# A nanobody against a PTS IIB subunit, side chain by side chain

A histidine sits where a helix gives way to a loop in our target, the lactose/cellobiose-specific IIB subunit of the PTS system. Beside it lies a patch of leucines bordered by lysines and an arginine. Every structure and every effect on binding here came from computation, and none from experiment.

The target: MKKIYLFCSAGMSTSLVAARMQAAADAHKLPLDIQAFPIASMDTTVAETNPDMILLGPQVKFKFDETKDKYADQGIPVSVIDAKDYGNVDAERILKRALLDLKESRGK

The starting nanobody: QLQLVESGGGLVQAGGSMRLSCAASGTIDDYEAGWHRQAPGKQRELVAKILYFLIVYDDSVKGRFTISRDNTKNTVYLQMNSLKVEDTAVYYCAAVLFFGDPEEYWGQGTQVTVSS

Computed backbone of the complex, before any changes:
């Protein structure tokens, strides 16, 4: 089971994106756990759950460099969700991009 | 149209090993690729599938079978170890486009027969 966790300040929109990403993963029977959390809880959530990947909502894009550097030692890749995909709630494109980024971070 | 050709099937004694190959006529990197099998009088069932680094096995083969892929050769493999008579079936390679318009491709199948 791979954990792909989304963090944003926008709350409800990010939860919708995560739910639709989870539905797409379930439809393909992929072993993914996709959840959204408030950006303020990131440190605690990551420490407790050890996700395989972090996705930042576009509203918190400015935290990308800090977040990437913070979790580099733990080998947790960090990406920012594309603003157009986020606004369109294009969960399949977001999921595909996330899986490709995670694949590339693993060297495969 | 993507074409899939299975090879490697045949007769093997119980406890033995066999490796199936599925060669695709084009890139399958973004496809969910996998193996299904159909025993006489039974429904076709998933054996194993792979999408990027995500792998799923049917419980009946977990620990005995290994799926892998070589994207540079557009080939998917199924290594079958500790074979049982119950593994006797026609094995089919399949590739399903994961995102976008539905595209599903199947090979012709290869017979695997496990003798006691």
């Amino acid at each position: 089971m791979k954990k792909i966790y989304l963090f944003c300040s926008a709350g409800m929109s990010t939860s919708l994106v995560a739910a639709r990403m989870q539905a797409a993963a379930d439809a393909h029977k992929l072993p993914l756990d996709i959840q959204a959390f408030p950006i303020a809880s990131m440190d605690t959530t990551v420490a407790e759950t050890n996700p395989d990947m972090i996705l930042l909502g576009p509203q918190v894009k400015f935290k990308f460099d800090e977040t990437k550097d913070k979790y580099a030692d733990q080998g947790i890749p960090v990406s920012v969700i594309d603003a157009k995909d986020y606004g369109n709630v294009d969960a399949e494109r977001i999921l595909k991009r996330a899986l490709l980024d995670l694949k590339e971070s693993r060297g495969k | 149209q993507l074409q899939l050709v299975e090879s490697g099937g045949g007769l093997v004694q119980a406890g033995g090993s066999m490796r199936l190959s599925c060669a695709a006529s084009g890139t399958i990197d973004d496809y969910e690729a996998g193996w299904h099998r159909q025993a006489p009088g039974k429904q076709r069932e998933l054996v194993a599938k792979i999408l990027y680094f995500l792998i799923v096995y049917d419980d009946s083969v977990k620990g005995r079978f290994t799926i892998s892929r070589d994207n540079t050769k557009n080939t998917v493999y199924l290594q079958m170890n500790s074979l049982k008579v119950e593994d006797t079936a026609v094995y089919y390679c399949a590739a399903v486009l994961f995102f976008g318009d539905p595209e599903e491709y199947w090979g012709q199948g290869t017979q695997v027969t496990v003798s006691s």

Numbering runs sequentially along each chain, without antibody conventions. At the start, the binder's CDR2 laid L51, Y52, F53 and L54 across the leucine patch, and its K49 hydrogen-bonded to the backbone of that target histidine, H28. From CDR3, F98 met target H28, L30 and L99, while F99 met target E92, L95 and K96. Each design was made from the best so far, which we'll call the reference.

## 1. D29W, K49Q and F98N

The variant with D29W, K49Q and F98N behaved in prediction as a compromised binder. D29, in CDR1, had only grazed target K103, but K49 and F98 had both hydrogen-bonded to target H28. No reliable pose emerged. Losing the F98 ring may have hurt, though we can't separate the replacements. The start remained our reference.

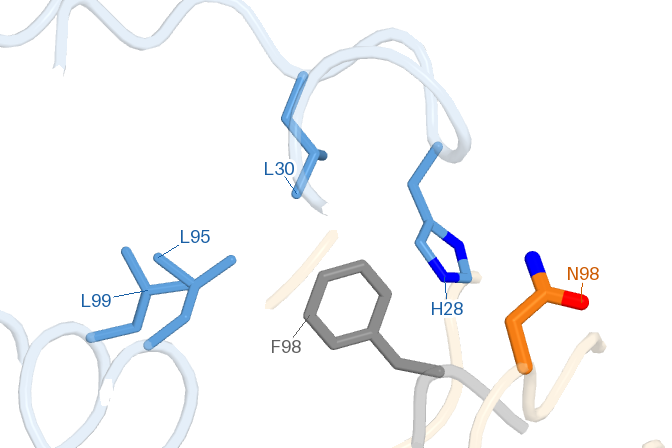
F98N laid onto the earlier pose, with the old side chain gray, the new one orange, and target H28, L30, L95 and L99 blue. Only one of the repeated predictions is pictured each time, with dashes for its possible hydrogen bonds; the text follows the consensus of the predictions, so the two can differ.

## 2. D29S, E32R and F98Y

Carrying D29S, E32R and F98Y, the binder formed a predicted interaction far weaker than the reference's. E32, in CDR1, had lightly touched target H28 and L30, which F98 also contacted. A long arginine or an added hydroxyl might crowd that corner, but the variant couldn't be placed with confidence.

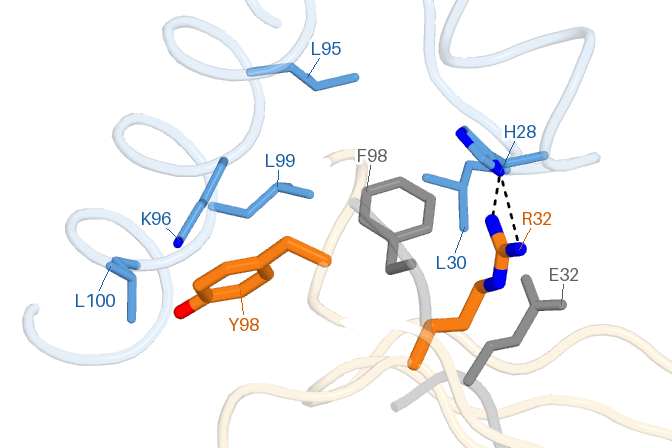
F98Y and E32R beside target H28, L30, L95, K96, L99 and L100.

## 3. F99R

Once F99R was introduced, the binder was predicted to hold the target far more loosely. The ring had rested against target E92, L95 and K96, and arginine left the pose uncertain. You might expect it to pair with E92, but this stretch of helix seemed to prefer a flat, nonpolar face.

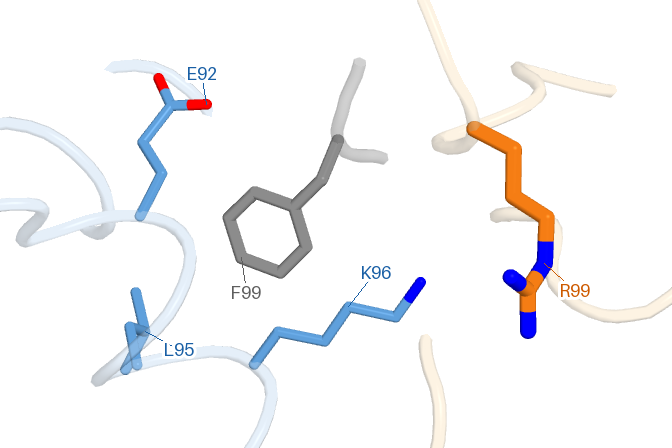
F99R laid onto the earlier pose, near target E92, L95 and K96.

## 4. D30W

With D30W applied, predicted binding was reduced. This CDR1 aspartate had only brushed target K96 and L100, yet the variant had no dependable pose. An acid near a lysine may contribute attraction even with little direct contact.

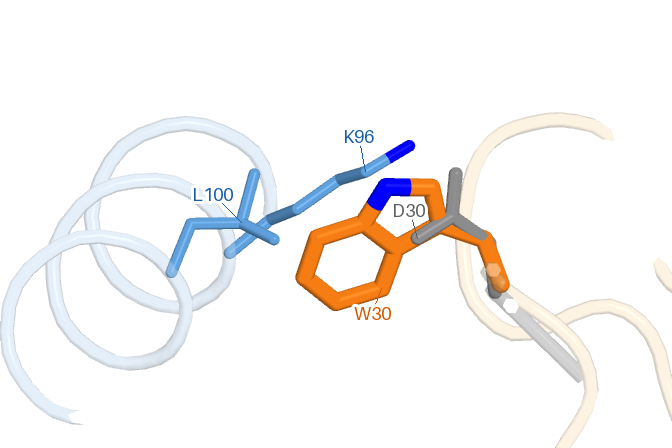
D30W laid onto the earlier pose, near target K96 and L100.

## 5. L51F, F99Y and G100T

Under L51F, F99Y and G100T, modelled binding was impaired. L51 had leaned on target L30, F99 had lain along the target helix, and G100 had skimmed target E92. Each replacement added bulk, perhaps too much, but the pose was unresolved and no single cause stood out.

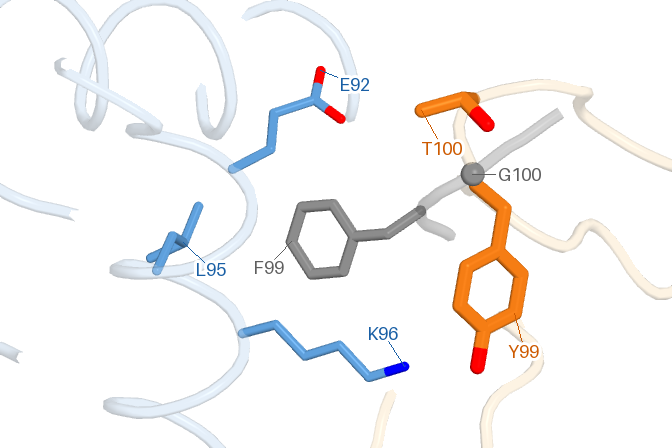
F99Y and G100T laid onto the earlier pose, near target E92, L95 and K96.

## 6. D30V

Relative to the reference, D30V made the nanobody a far poorer predicted binder. No trustworthy pose showed where valine went. Two very different hydrophobic side chains had now lost to aspartate, suggesting that its charge near target K96 mattered.

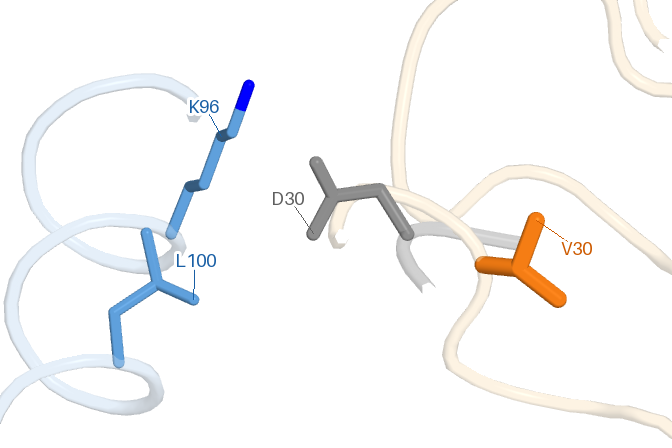
D30V beside target K96 and L100.

## 7. K49D

Variant K49D behaved as a compromised binder in the model. Lysine had donated a hydrogen bond to the backbone of target H28. Aspartate is shorter and normally can't donate one, a plausible explanation, although the new pose was uncertain.

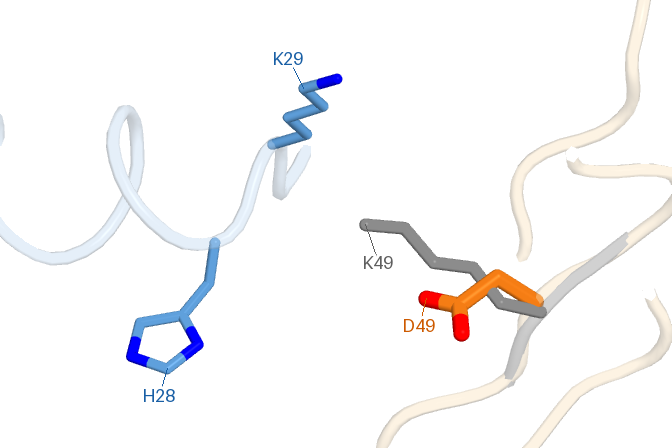
K49D laid onto the earlier pose, near target H28 and K29.

## 8. L54P

Carrying L54P, the binder formed a weaker computed interaction than the reference did. Leucine had nestled among target K2, L30, L32 and L99, whereas the variant found no convincing placement. Proline probably gave up hydrophobic reach and may also have distorted CDR2.

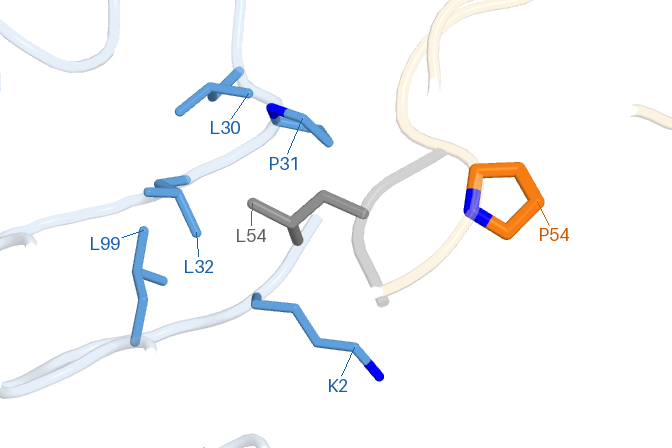
L54P laid onto the earlier pose, near target K2, L30, P31, L32 and L99.

## 9. Y52F, F53S and F99Y

Once Y52F, F53S and F99Y were in place, the binder was predicted to bind more loosely. Y52 had covered target L99, L100 and K103, and F53 had met target K2, L102, K103 and R106. Serine could hardly fill a ring's space, but the pose was unreliable, and the hydroxyl changes at binder positions 52 and 99 may also have counted.

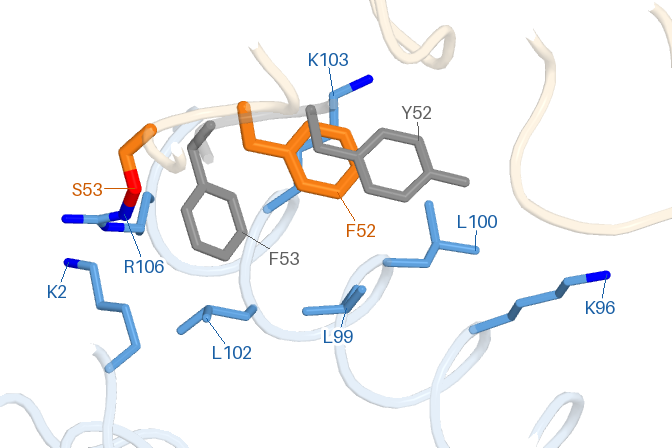
Y52F and F53S beside target K2, L99, L100, L102, K103 and R106.

## 10. F98E

With F98E applied, expected binding was reduced. The ring had lain against target H28, L30 and L99, and the glutamate variant had no clear pose. Burying a charge among leucines was presumably costly. Our reference was still the starting nanobody.

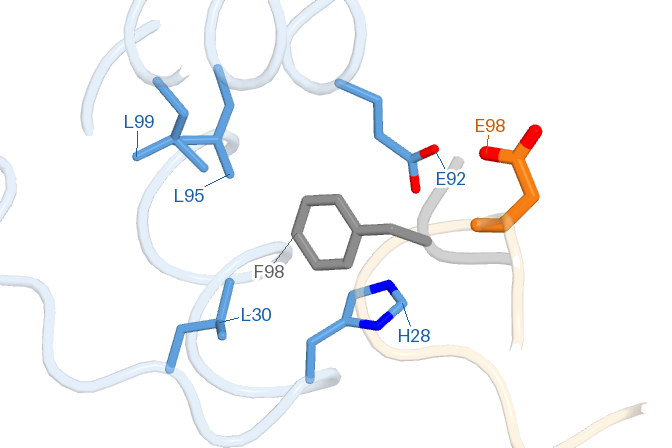
F98E laid onto the earlier pose, near target H28, L30, L95 and L99.

## 11. E32I

Under E32I, predicted binding was greatly improved. Where glutamate had hardly reached target H28 and L30, isoleucine settled against H28. Binder F98 lost its backbone hydrogen bond to H28 but gained contact with target A24 and L95, and the backbone of binder G100 hydrogen-bonded to target E92.

A nonpolar side chain likely suited the histidine ring and spared the cost of stripping water from an acid. The replacement came alone, so it earns the credit. This design became the reference.

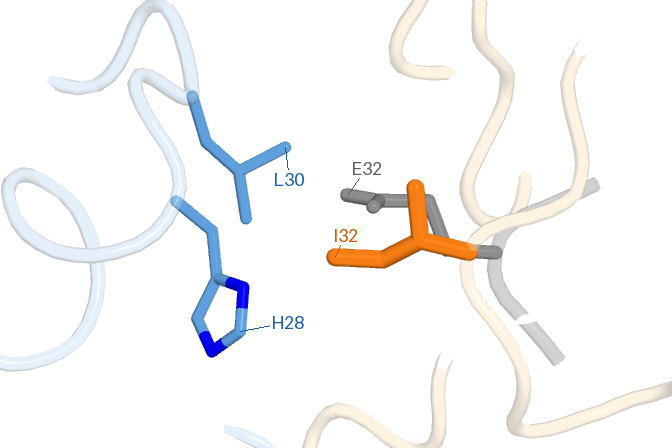
E32I beside target H28 and L30.

## 12. Y52W

Relative to the new reference, Y52W made the nanobody a far poorer binder in prediction. Tryptophan covered target L99, L100 and K103 just as tyrosine had, and binder K49 gained contact with target K29. Those contacts don't explain the drop.

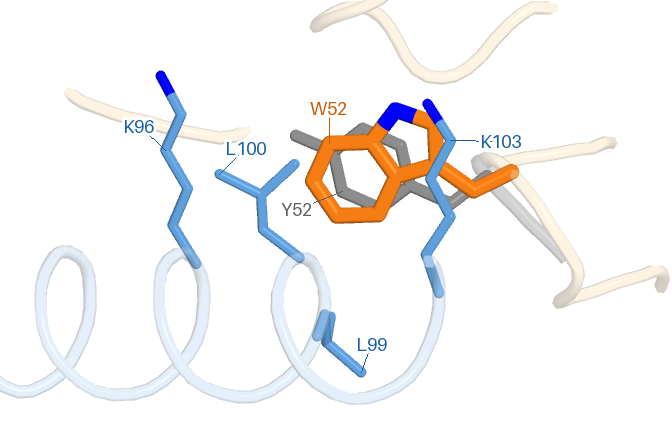
Y52W beside target K96, L99, L100 and K103.

## 13. I55G

Variant I55G behaved as a severely compromised binder in the model. Isoleucine had only grazed target P31, and glycine made no lasting contact. But look at the neighbours: F53 let go of target K2, and L54 of target L99. Binder G100 also lost its hydrogen bond, although F98 regained its bond to target H28. Glycine's flexibility may have loosened CDR2.

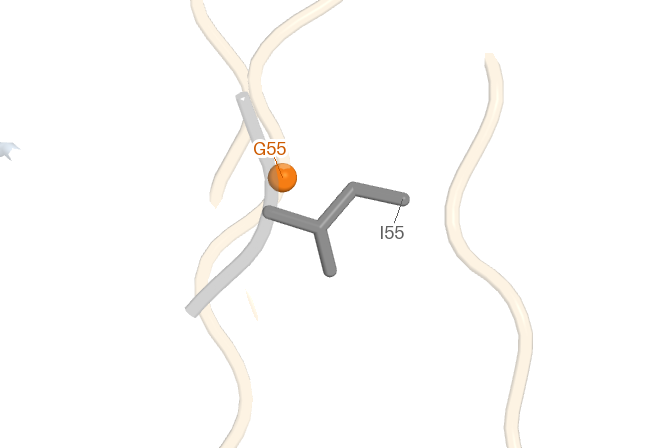
I55G, with no target residue close enough to be drawn.

## 14. Y52W, V56Y and P102G

Carrying Y52W, V56Y and P102G, the binder formed a predicted interaction weaker than the reference's. W52 kept tyrosine's partners, position 56 moved from target P31 to K29, and binder position 102 had no steady contact before or after. Binder D30 switched its salt bridge from target K96 to K103, and framework L46 reached target K29. Binder F98 gained target L99 but left A24 and H28, which may have outweighed the gains.

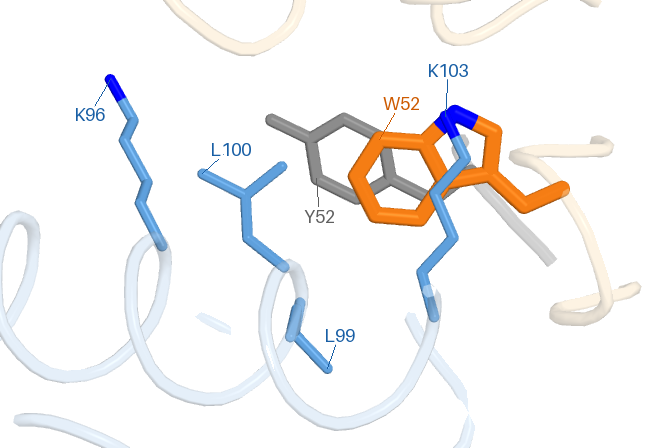
Y52W beside target K96, L99, L100 and K103.

## 15. D30S, Y52N and F53R

Once D30S, Y52N and F53R were introduced, the binder was expected to bind far more loosely. Gone were the acid that paired with target K96 and the CDR2 rings over target L99 and K103. Arginine would also bring positive charge toward target K2, K103 and R106. Any of these could have hurt, and no credible pose emerged.

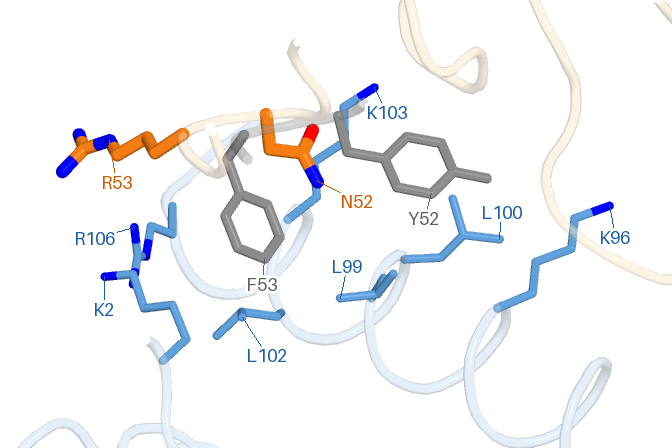
F53R and Y52N beside target K2, L99, L100, L102, K103 and R106.

## 16. L97D

With L97D applied, computed binding was sharply reduced. This CDR3 leucine had just brushed target H28, and aspartate found no stable partner. Elsewhere, binder D30 lost its salt bridge to target K96, and F99 and G100 lost hold of target E92, though K49 gained target K29. The damage looked indirect, perhaps through shifted loops. The E32I design remained the reference.

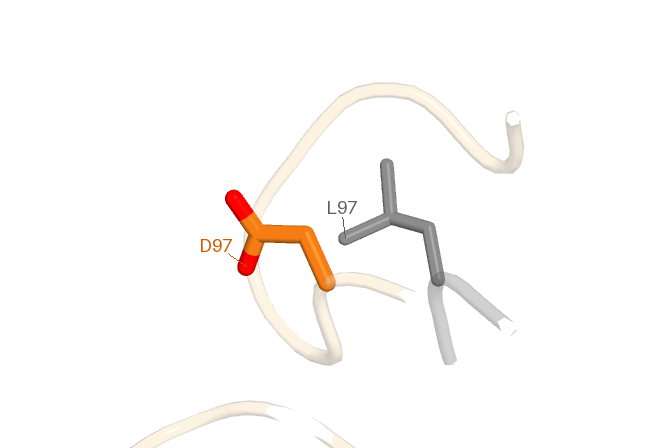
L97D, with no target residue close enough to be drawn.

## 17. Y52W, V56Y and V96Y

Under Y52W, V56Y and V96Y, modelled binding was improved. Binder V96 had scarcely reached target H28, whereas Y96 lay against it and hydrogen-bonded to it. W52 kept the same partners, and Y56 traded target P31 for K29. Binder F98 left target A24 and gained packing and a backbone hydrogen bond with target K96. Binder D30 moved its salt bridge to target K103, and F99 lost target E92.

Comparison with design 14 points toward V96Y, but that design also carried P102G, so nothing isolates it. All three replacements went forward into the new reference.

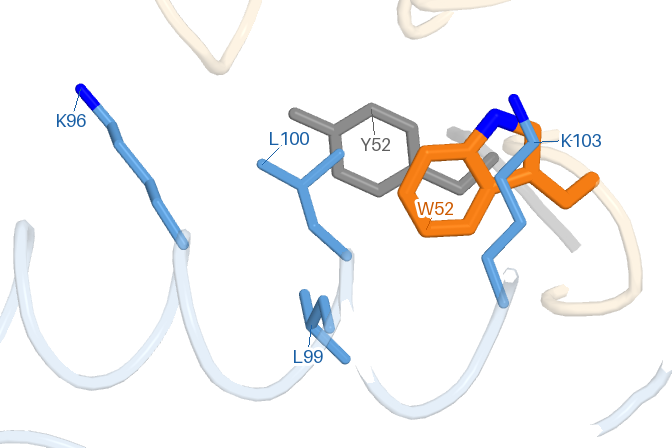
Y52W beside target K96, L99, L100 and K103.

## 18. I55G

Relative to this reference, I55G made the nanobody a poorer predicted binder. Both residues merely skimmed target P31, but binder K49 lost its bond to the target H28 backbone, and L54 lost target L30. Again isoleucine seemed to support its neighbours, and it stayed.

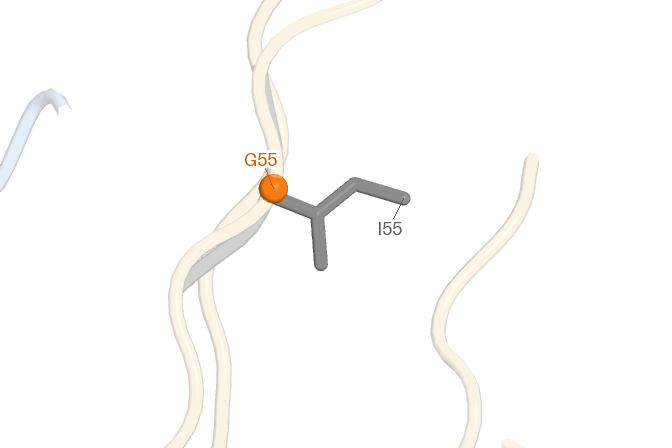
I55G, with no target residue near enough to appear.

## 19. L97D

Variant L97D behaved in prediction as an improved binder, and it became the reference. Neither leucine nor aspartate steadily touched the target. Binder L54 and F98 lost contact with target L30, and Y96 lost its hydrogen bond to target H28, so the contacts don't account for the gain. Recall that the same replacement was very costly in design 16: its effect depended on the surrounding sequence.

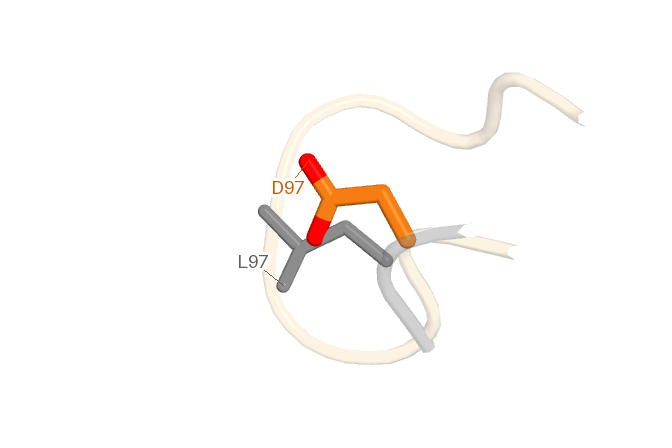
L97D, with no target residue near enough to appear.

## What this target wants

Design 19 was the best overall, with far better predicted binding than the start and a confidently modelled interface. It carried E32I, Y52W, V56Y, V96Y and L97D.

Its sequence: QLQLVESGGGLVQAGGSMRLSCAASGTIDDYIAGWHRQAPGKQRELVAKILWFLIYYDDSVKGRFTISRDNTKNTVYLQMNSLKVEDTAVYYCAAYDFFGDPEEYWGQGTQVTVSS

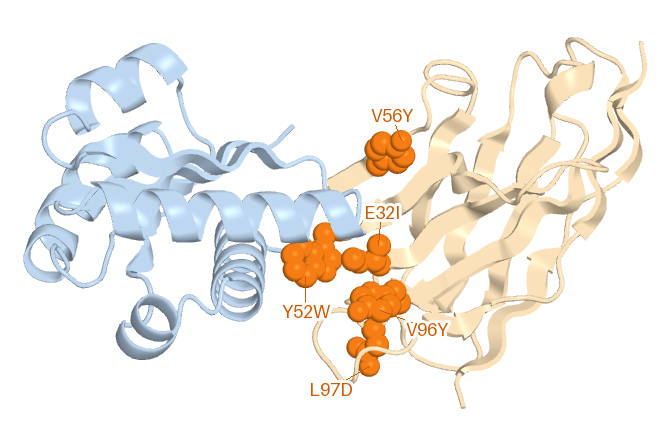
The whole final complex, with the target pale blue, the binder pale orange, and side chains that differ from the start as orange spheres.

So what did the predictions favor? Around target H28, they favored nonpolar and aromatic company: binder I32, the clearest single gain, alongside Y96 and F98, with K49 donating a hydrogen bond to the histidine's backbone. Along the target helix from K96 to R106, they favored rings at binder positions 52, 53 and 99, which can lie on leucines and on the carbon stems of basic residues. Binder L51 and L54 supplied hydrophobic contact from target L30 to L32, Y56 met target K29, and an acid at binder position 30 paired with a target lysine.

They disfavored charge in place of binder F98 or F99, an acid at 49, hydrophobic residues at 30, proline at 54 and glycine at 55. Be wary, too, of borrowing W52 or D97 alone. Each sharply lowered predicted binding when added singly to the E32I design, and each appeared in a favored design only alongside Y56 and Y96.